# Designing a minibinder against the protease Prp

The binder covers a surface built from strands and helices on Prp, the ribosomal-processing cysteine protease of Vagococcus fluvialis. It has 90 residues and meets this surface mainly with a β-sheet. All structures and effects on binding here are computed by modelling, and none is measured.

Target sequence: MIKAIFNIDRNLQHLTTDFTYTIMGHANHGEYGHDIVCAAVSALTASISNELIKSVPEELQEVDFTDGFVRVKLKLPNELILKDTFKVNYSIKLFSMLLGNMKQLSNEYPLNVSFQSDVKINLDELIQDE

Starting binder sequence: RRRYRVEAGVDEENDVAYVVGTPEDEDDDDALYLDADAYIEDGNVYISVLYYGPDDSFDLGIVAWKVSADDVESPLAAILLASRAVLEAR

Co-folded model of the target and the binder:
């Protein structure tokens, strides 16, 4: 089973938004005889990751490719949004394309792909609200 | 016209305000969720709005504003105006 985890972490103290994806579990039955789902995940993950590395290398805080495991962390300071709106929106679109396609694959192939996403605001002991 | 539930908070130092916007009809595929923050620095209010669609993030994005603190009634008022602008542009 492929596990895809997406995190959006808003840090109000450091005024950043971090976008992280973790995708693991590519080689369950060996390298040959993979179904088309494994191939689709691998192609999507590689295409998006390579484009992020090419286009926004300075904003990538973590890029980790190991056997059966990919994690990429994109760190976007709030001031960058004002300075270079195109770079920010382009990198977020790349992230959202991977996230949205992995969600769709998990809906179509629930036995092959598990999907999880989470949006967090890191509040500095702010007022807890209903 | 869509309706939204808005939840707001301010830290105890009033340095950062936030707004969470949730569509009242969560089955509306065209509605957006919002996570916004605002803070004051050097006489300016800095506003950031993260928005995303239901169940997936093809509509994921973030926008920001810088406005003079003299031009807004409060950081919270500024976030509410910015959040409305994001929802109306979508």
């Amino acid at each position: 089973m492929i596990k895809a985890i997406f995190n959006i972490d808003r840090n109000l103290q450091h005024l950043t938004t971090d976008f992280t994806y973790t995708i693991m579990g590519h080689a369950n039955h060996g390298e040959y005889g993979h179904d088309i789902v494994c191939a689709a995940v691998s192609a999507l993950t590689a295409s998006i990751s390579n484009e992020l590395i090419k286009s926004v290398p300075e904003e990538l805080q973590e890029v980790d490719f190991t056997d059966g495991f990919v994690r990429v962390k994109l760190k976007l300071p709030n001031e960058l949004i004002l300075k270079d709106t195109f770079k920010v929106n382009y990198s977020i679109k790349l992230f959202s394309m991977l996230l949205g396609n992995m969600k769709q694959l998990s809906n179509e192939y629930p036995l092959n792909v598990s999907f999880q996403s989470d949006v967090k605001i890191n509040l500095d002991e702010l007022i807890q609200d209903e | 016209r869509r309706r939204y539930r808005v939840e707001a908070g301010v830290d105890e130092e009033n340095d950062v305000a936030y707004v969470v916007g949730t569509p009242e009809d969560e089955d509306d595929d065209d509605a957006l969720y919002l996570d916004a923050d605002a803070y004051i620095e050097d006489g300016n209010v800095y506003i950031s709005v993260l928005y995303y669609g239901p169940d997936d993030s093809f509509d994921l994005g973030i926008v920001a504003w810088k406005v003079s603190a003299d031009d807004v009634e409060s950081p919270l008022a500024a976030i509410l105006l910015a959040s409305r602008a994001v929802l109306e542009a979508r």

Each trial makes substitutions in the best binder design so far and is compared with it.

## Trial 1

Is the D37I, S57G variant predicted to bind better, worse or the same? Better, and both substitutions are kept.

On binder strand 3, D37 forms a salt bridge with target R10 and touches L12. Isoleucine gives up the charge but packs against target R10, L12 and L15, which suggests that nonpolar contact suits this spot. Binder S48 gains a backbone hydrogen bond to R10, while loop position 57 stays marginal.

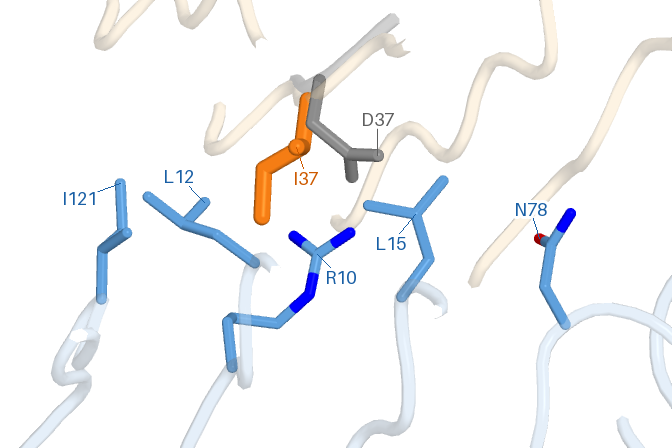
D37I beside target R10, L12 and L15, with the old side chain gray, the new one orange and target residues blue. Throughout, dashed lines are the polar contacts of just the one model drawn; a bond that most other predictions lack is treated as absent in the text.

## Trial 2

True or false: Y18N, S48K, A64M and K66R weaken predicted binding. True, greatly, and the model finds no reliable pose.

Binder S48, on strand 4, hydrogen-bonds to target R10, which a lysine might repel. Binder A64 and K66 lie against target L82, and Y18 has no stable contact. No single cause can be picked out.

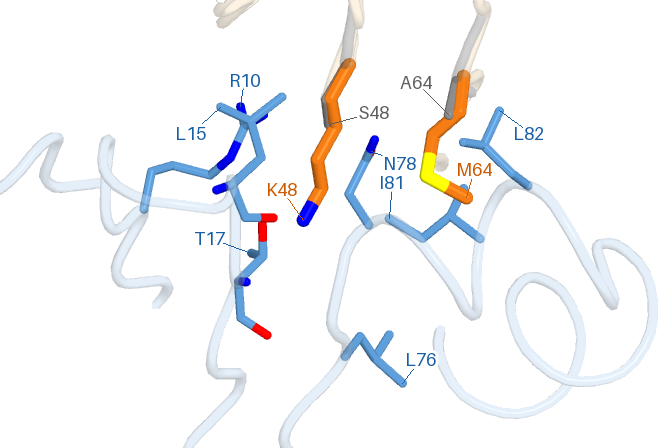
S48K and A64M overlaid on the earlier pose, near target R10, I81 and L82.

## Trial 3

Is the A36Q, S48A variant a weaker or stronger partner in the model? Much weaker, it appears, with no convincing placement.

Binder A36 only grazes target R10. Alanine at 48 removes the hydroxyl that bonds to that arginine, making it the likelier cause, though this is an inference.

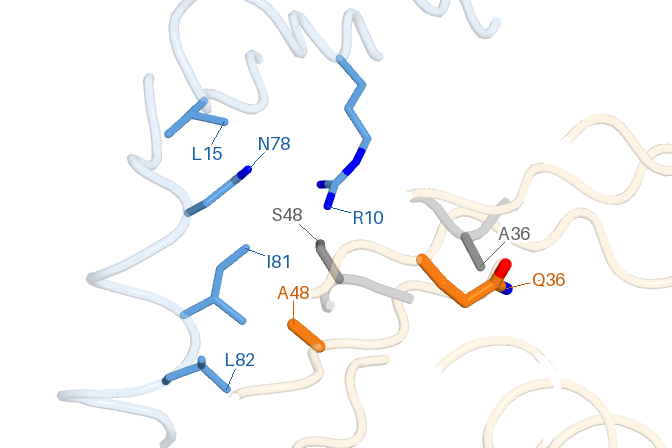
S48A and A36Q with target R10, L15 and N78.

## Trial 4

Do D35E, A36V, I37V and A64E lose or gain predicted affinity? Neither, and they are not kept.

Binder E35 loses the aspartate's salt bridge with target R10 but reaches K120. Binder V37 still packs against target R10 and L12, though not L15. Position 36 stays peripheral, and E64 touches target I81 and L82 as alanine does.

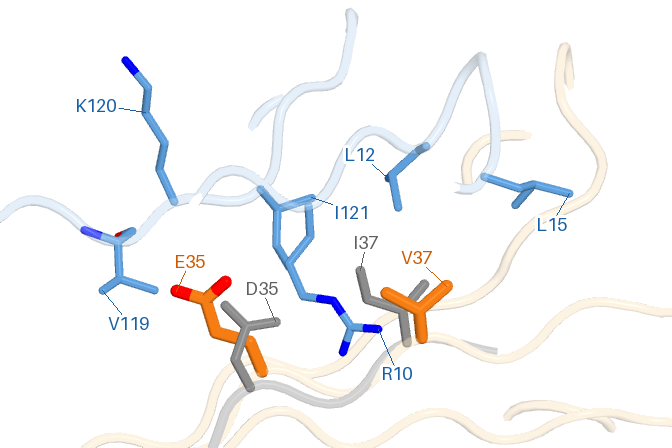
D35E and I37V near target R10, L12, K120 and I121.

## Trial 5

Are I47V, L50F, D56K and F58Y expected to increase affinity? No, a decrease is expected, and the pose becomes uncertain.

Binder L50 nestles against target I8, R10 and F19, and the loop's F58 lies on target M97. Enlarging either could disturb the fit. Binder I47 and D56 make only glancing contacts.

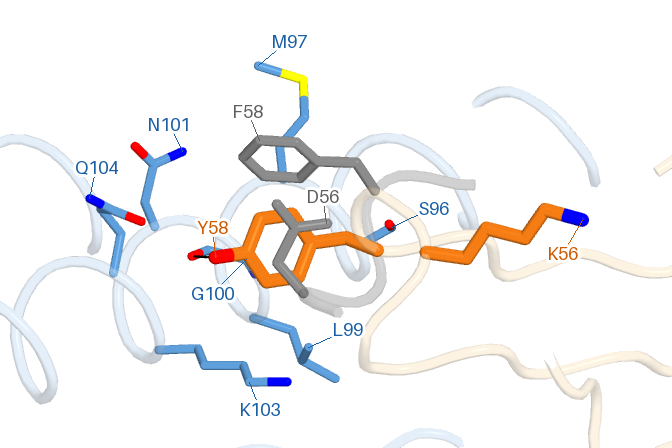
F58Y and D56K near target M97, G100 and K103.

## Trial 6

Is predicted binding better, worse or the same with Y46N, I47F and I62T? Far worse, with no dependable pose.

Binder Y46 covers target L82, and I62, on strand 5, meets target I81 and I92. Smaller, polar replacements probably cover these hydrophobic residues poorly, although the bulkier F47 may contribute.

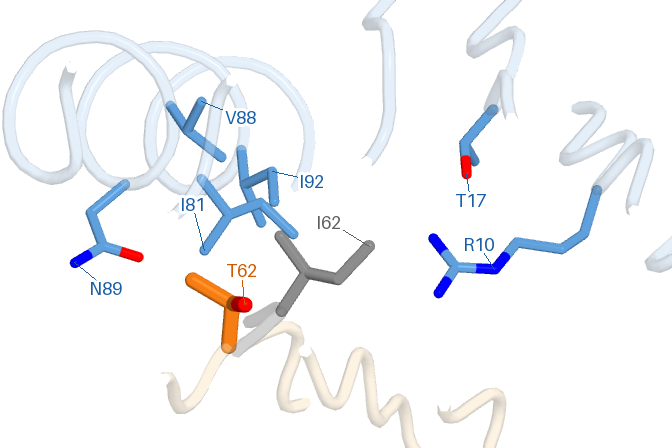
I62T near target T17, I81 and I92.

## Trial 7

True or false: Y52L, A64S and A89S weaken modelled binding. False, it strengthens, and all three are carried forward.

Binder L52 mostly withdraws from target V119, where binder Y33 now packs. Binder I62 adds target T17 and F19, while I37 loses L15 and D35 its backbone bond to R10. Binder S64 keeps alanine's contacts, and helix position 89 has none. The contacts do not single out a cause.

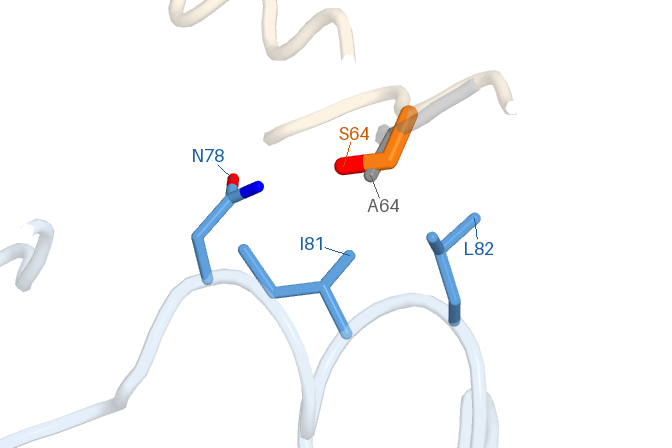
A64S beside target N78, I81 and L82.

## Trial 8

Is the S48G, F58Q, I62T variant a weaker or stronger predicted partner? Far weaker, and it cannot be placed reliably.

The binder loses the hydroxyl bonded to target R10, the ring lying on target G100, and some nonpolar bulk against target F19, I81 and I92. Any of these losses could matter.

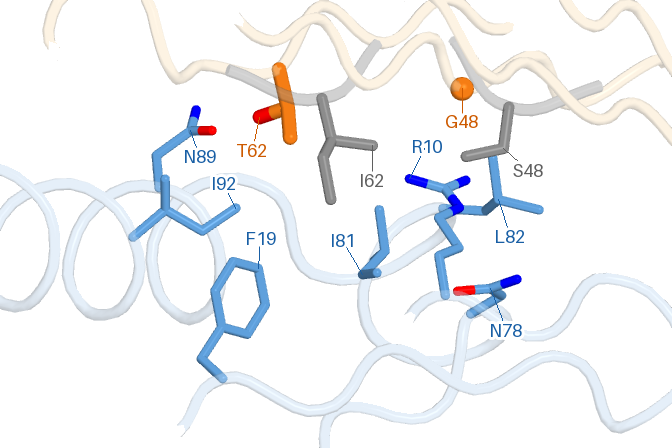
I62T and S48G near target R10, F19, I81 and I92.

## Trial 9

Does Y46R lose or gain computed affinity? It loses a great deal, and no trustworthy pose remains.

This lone substitution isolates the binder tyrosine on strand 4. Its flat ring rests on target L82, and a flexible, charged arginine is presumably a poor cover for that leucine.

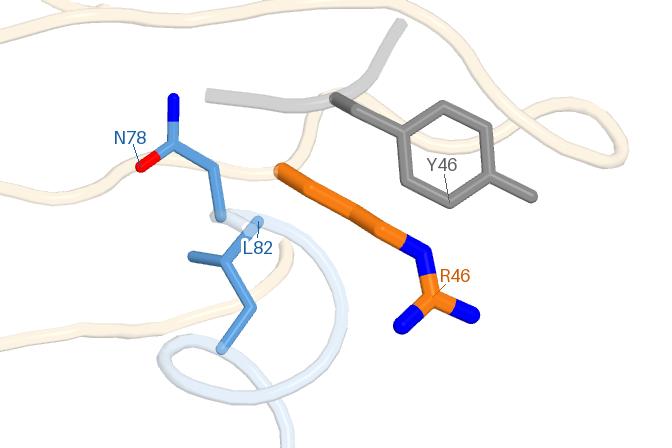
Y46R beside target N78 and L82.

## Trial 10

Is P54I expected to increase affinity? Yes, and it joins the best design so far.

The binder's loop proline has no lasting target contact. With isoleucine, the backbones of binder residues 54 and 55 hydrogen-bond to target K103, and binder F58 reaches target M97. The gain seems to come from the loop's shape more than from isoleucine packing.

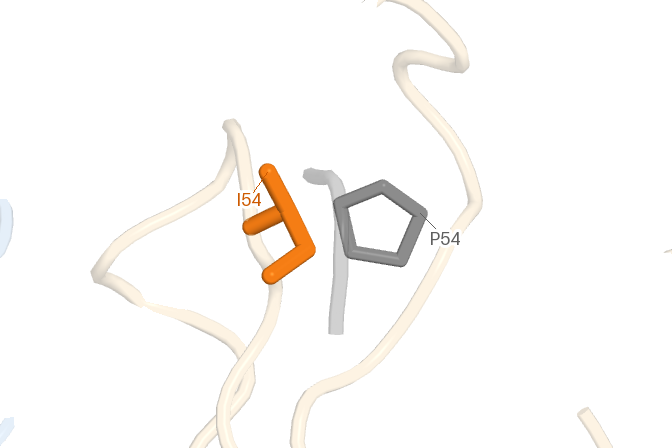
P54I, with the old binder overlaid on the new pose and no target residue near enough to draw.

## Trial 11

With E12Q, E13L, V20I and I79A, is modelled binding better, worse or the same? Better, and all four stay.

Binder E13 sits near target E125, so leucine plausibly relieves a repulsion. Binder I20 packs against target I121 as valine does, and positions 12 and 79 make no regular contact. Binder Y18 gains target L123 and F58 a backbone bond to S96, while some packing elsewhere lapses. No substitution can be credited alone.

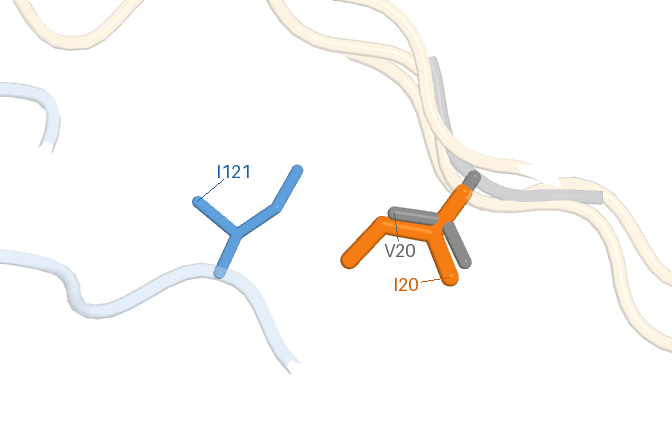
V20I beside target I121.

## Trial 12

True or false: Y33L, Y39R, S48Y and I54W weaken predicted binding. True, by a large margin.

Binder L33 still meets target V119, but R39 loses the tyrosine's packing on target L15 and hydrogen bond to N78. Binder Y48 trades bonds to target R10 and N78 for contact with I81 and L82, and W54 loses the bond to K103. The new packing apparently cannot replace these bonds.

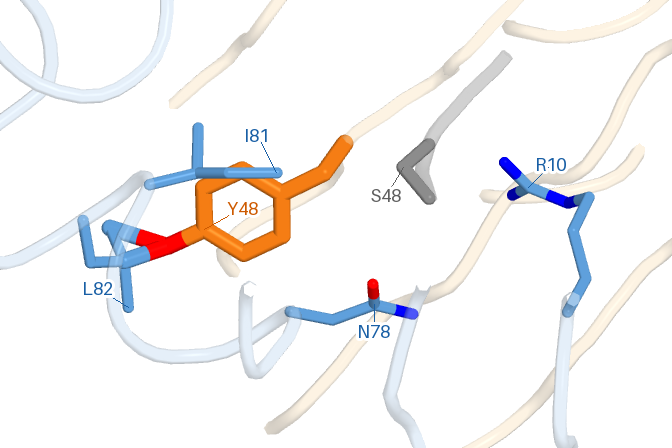
S48Y among target R10, N78, I81 and L82.

## Trial 13

Do Y33W, Y46E, F58H and I62D make a weaker or stronger partner in the model? A much weaker one, without a credible pose.

Acids replace the binder residues covering target L82, F19, I81 and I92, where burying charge is probably costly. The binder's rings against target V119 and M97 change too, so the causes remain mixed.

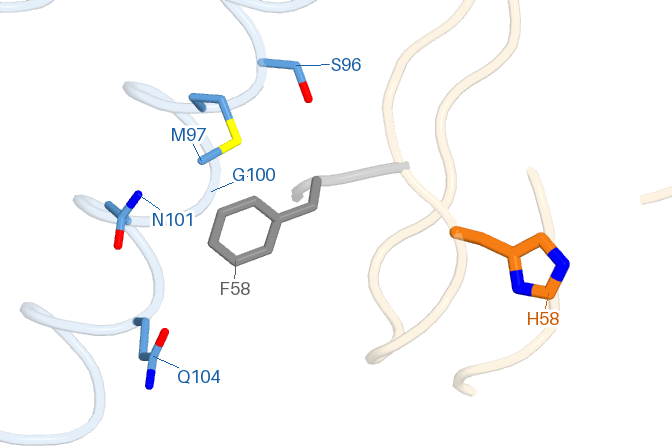
F58H overlaid on the earlier pose, near target S96, M97, G100 and N101.

## Trial 14

Does the I54D, I62F, L76E variant lose or gain predicted affinity? It loses heavily.

Binder D54 only brushes target K103 despite its opposite charge, and the backbone bond is gone. Binder F62 keeps target I81 and I92 but loses F19, hinting that shape matters as well as hydrophobicity. Binder helix position 76 stays off the interface.

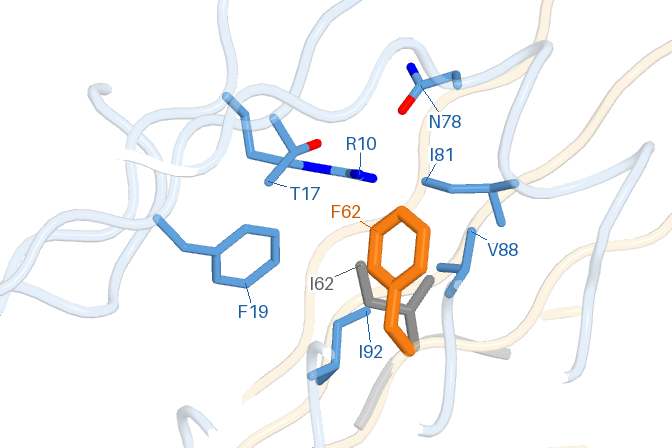
I62F among target F19, I81 and I92.

## Trial 15

Is N14V expected to increase affinity? No, a decrease is expected.

The binder's loop asparagine touches target L12 and Q13, whereas valine holds neither. The pose shifts, and binder Y18 and I20 lose target L123 and I121. Asparagine may support a turn that the β-branched valine resists.

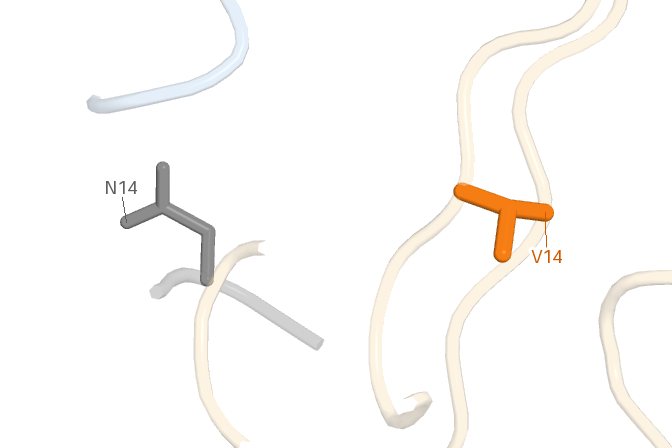
N14V, with the old binder overlaid on the new pose and no target residue near enough to draw.

## Trial 16

Is I37T predicted to bind better, worse or the same? Far worse.

Threonine keeps contact with target L12 but loses R10. The binder shifts, and its Y39 and S48 lose their hydrogen bonds to target N78. Since the similarly sized valine is tolerated in trial 4, among other changes, polarity is the likelier problem.

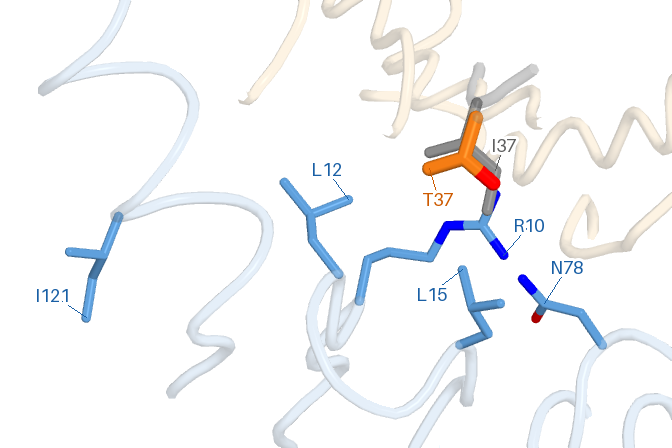
I37T near target R10, L12, L15 and N78.

## What this target wants from a binder

The best design overall comes from trial 11 and is predicted to bind far better than the start. It carries E12Q, E13L, V20I, D37I, Y52L, P54I, S57G, A64S, I79A and A89S.

Final binder sequence: RRRYRVEAGVDQLNDVAYVIGTPEDEDDDDALYLDAIAYIEDGNVYISVLYLGIDDGFDLGIVSWKVSADDVESPLAAALLASRAVLESR

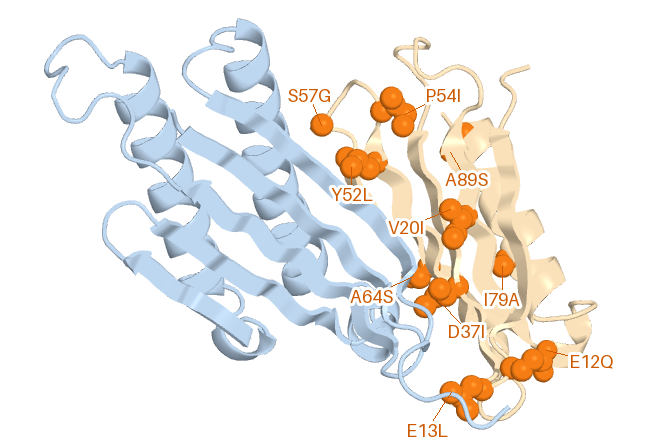
The final complex, with the target pale blue, the binder pale orange and side chains that differ from the start as orange spheres.

The predictions favor a largely nonpolar sheet face with a few well-placed hydrogen bonds. Single substitutions give the clearest evidence. They support binder I37 against target R10 and L12, Y46 over target L82, N14 beside target L12 and Q13, and I54 in the loop whose backbone meets target K103.

Combined substitutions suggest, less firmly, keeping the binder's small hydroxyl at S48 for target R10 and N78, aliphatic I62 against target F19, I81 and I92, and aromatic F58 along target M97 and G100. Binder Y39, L50 and L60 also carry the modelled interface, though none is tested alone.

The predictions argue against threonine at binder position 37, valine at 14, polar or charged replacements at 46 and 62, and replacing S48. An acid at binder position 13, near target E125, may also be best avoided.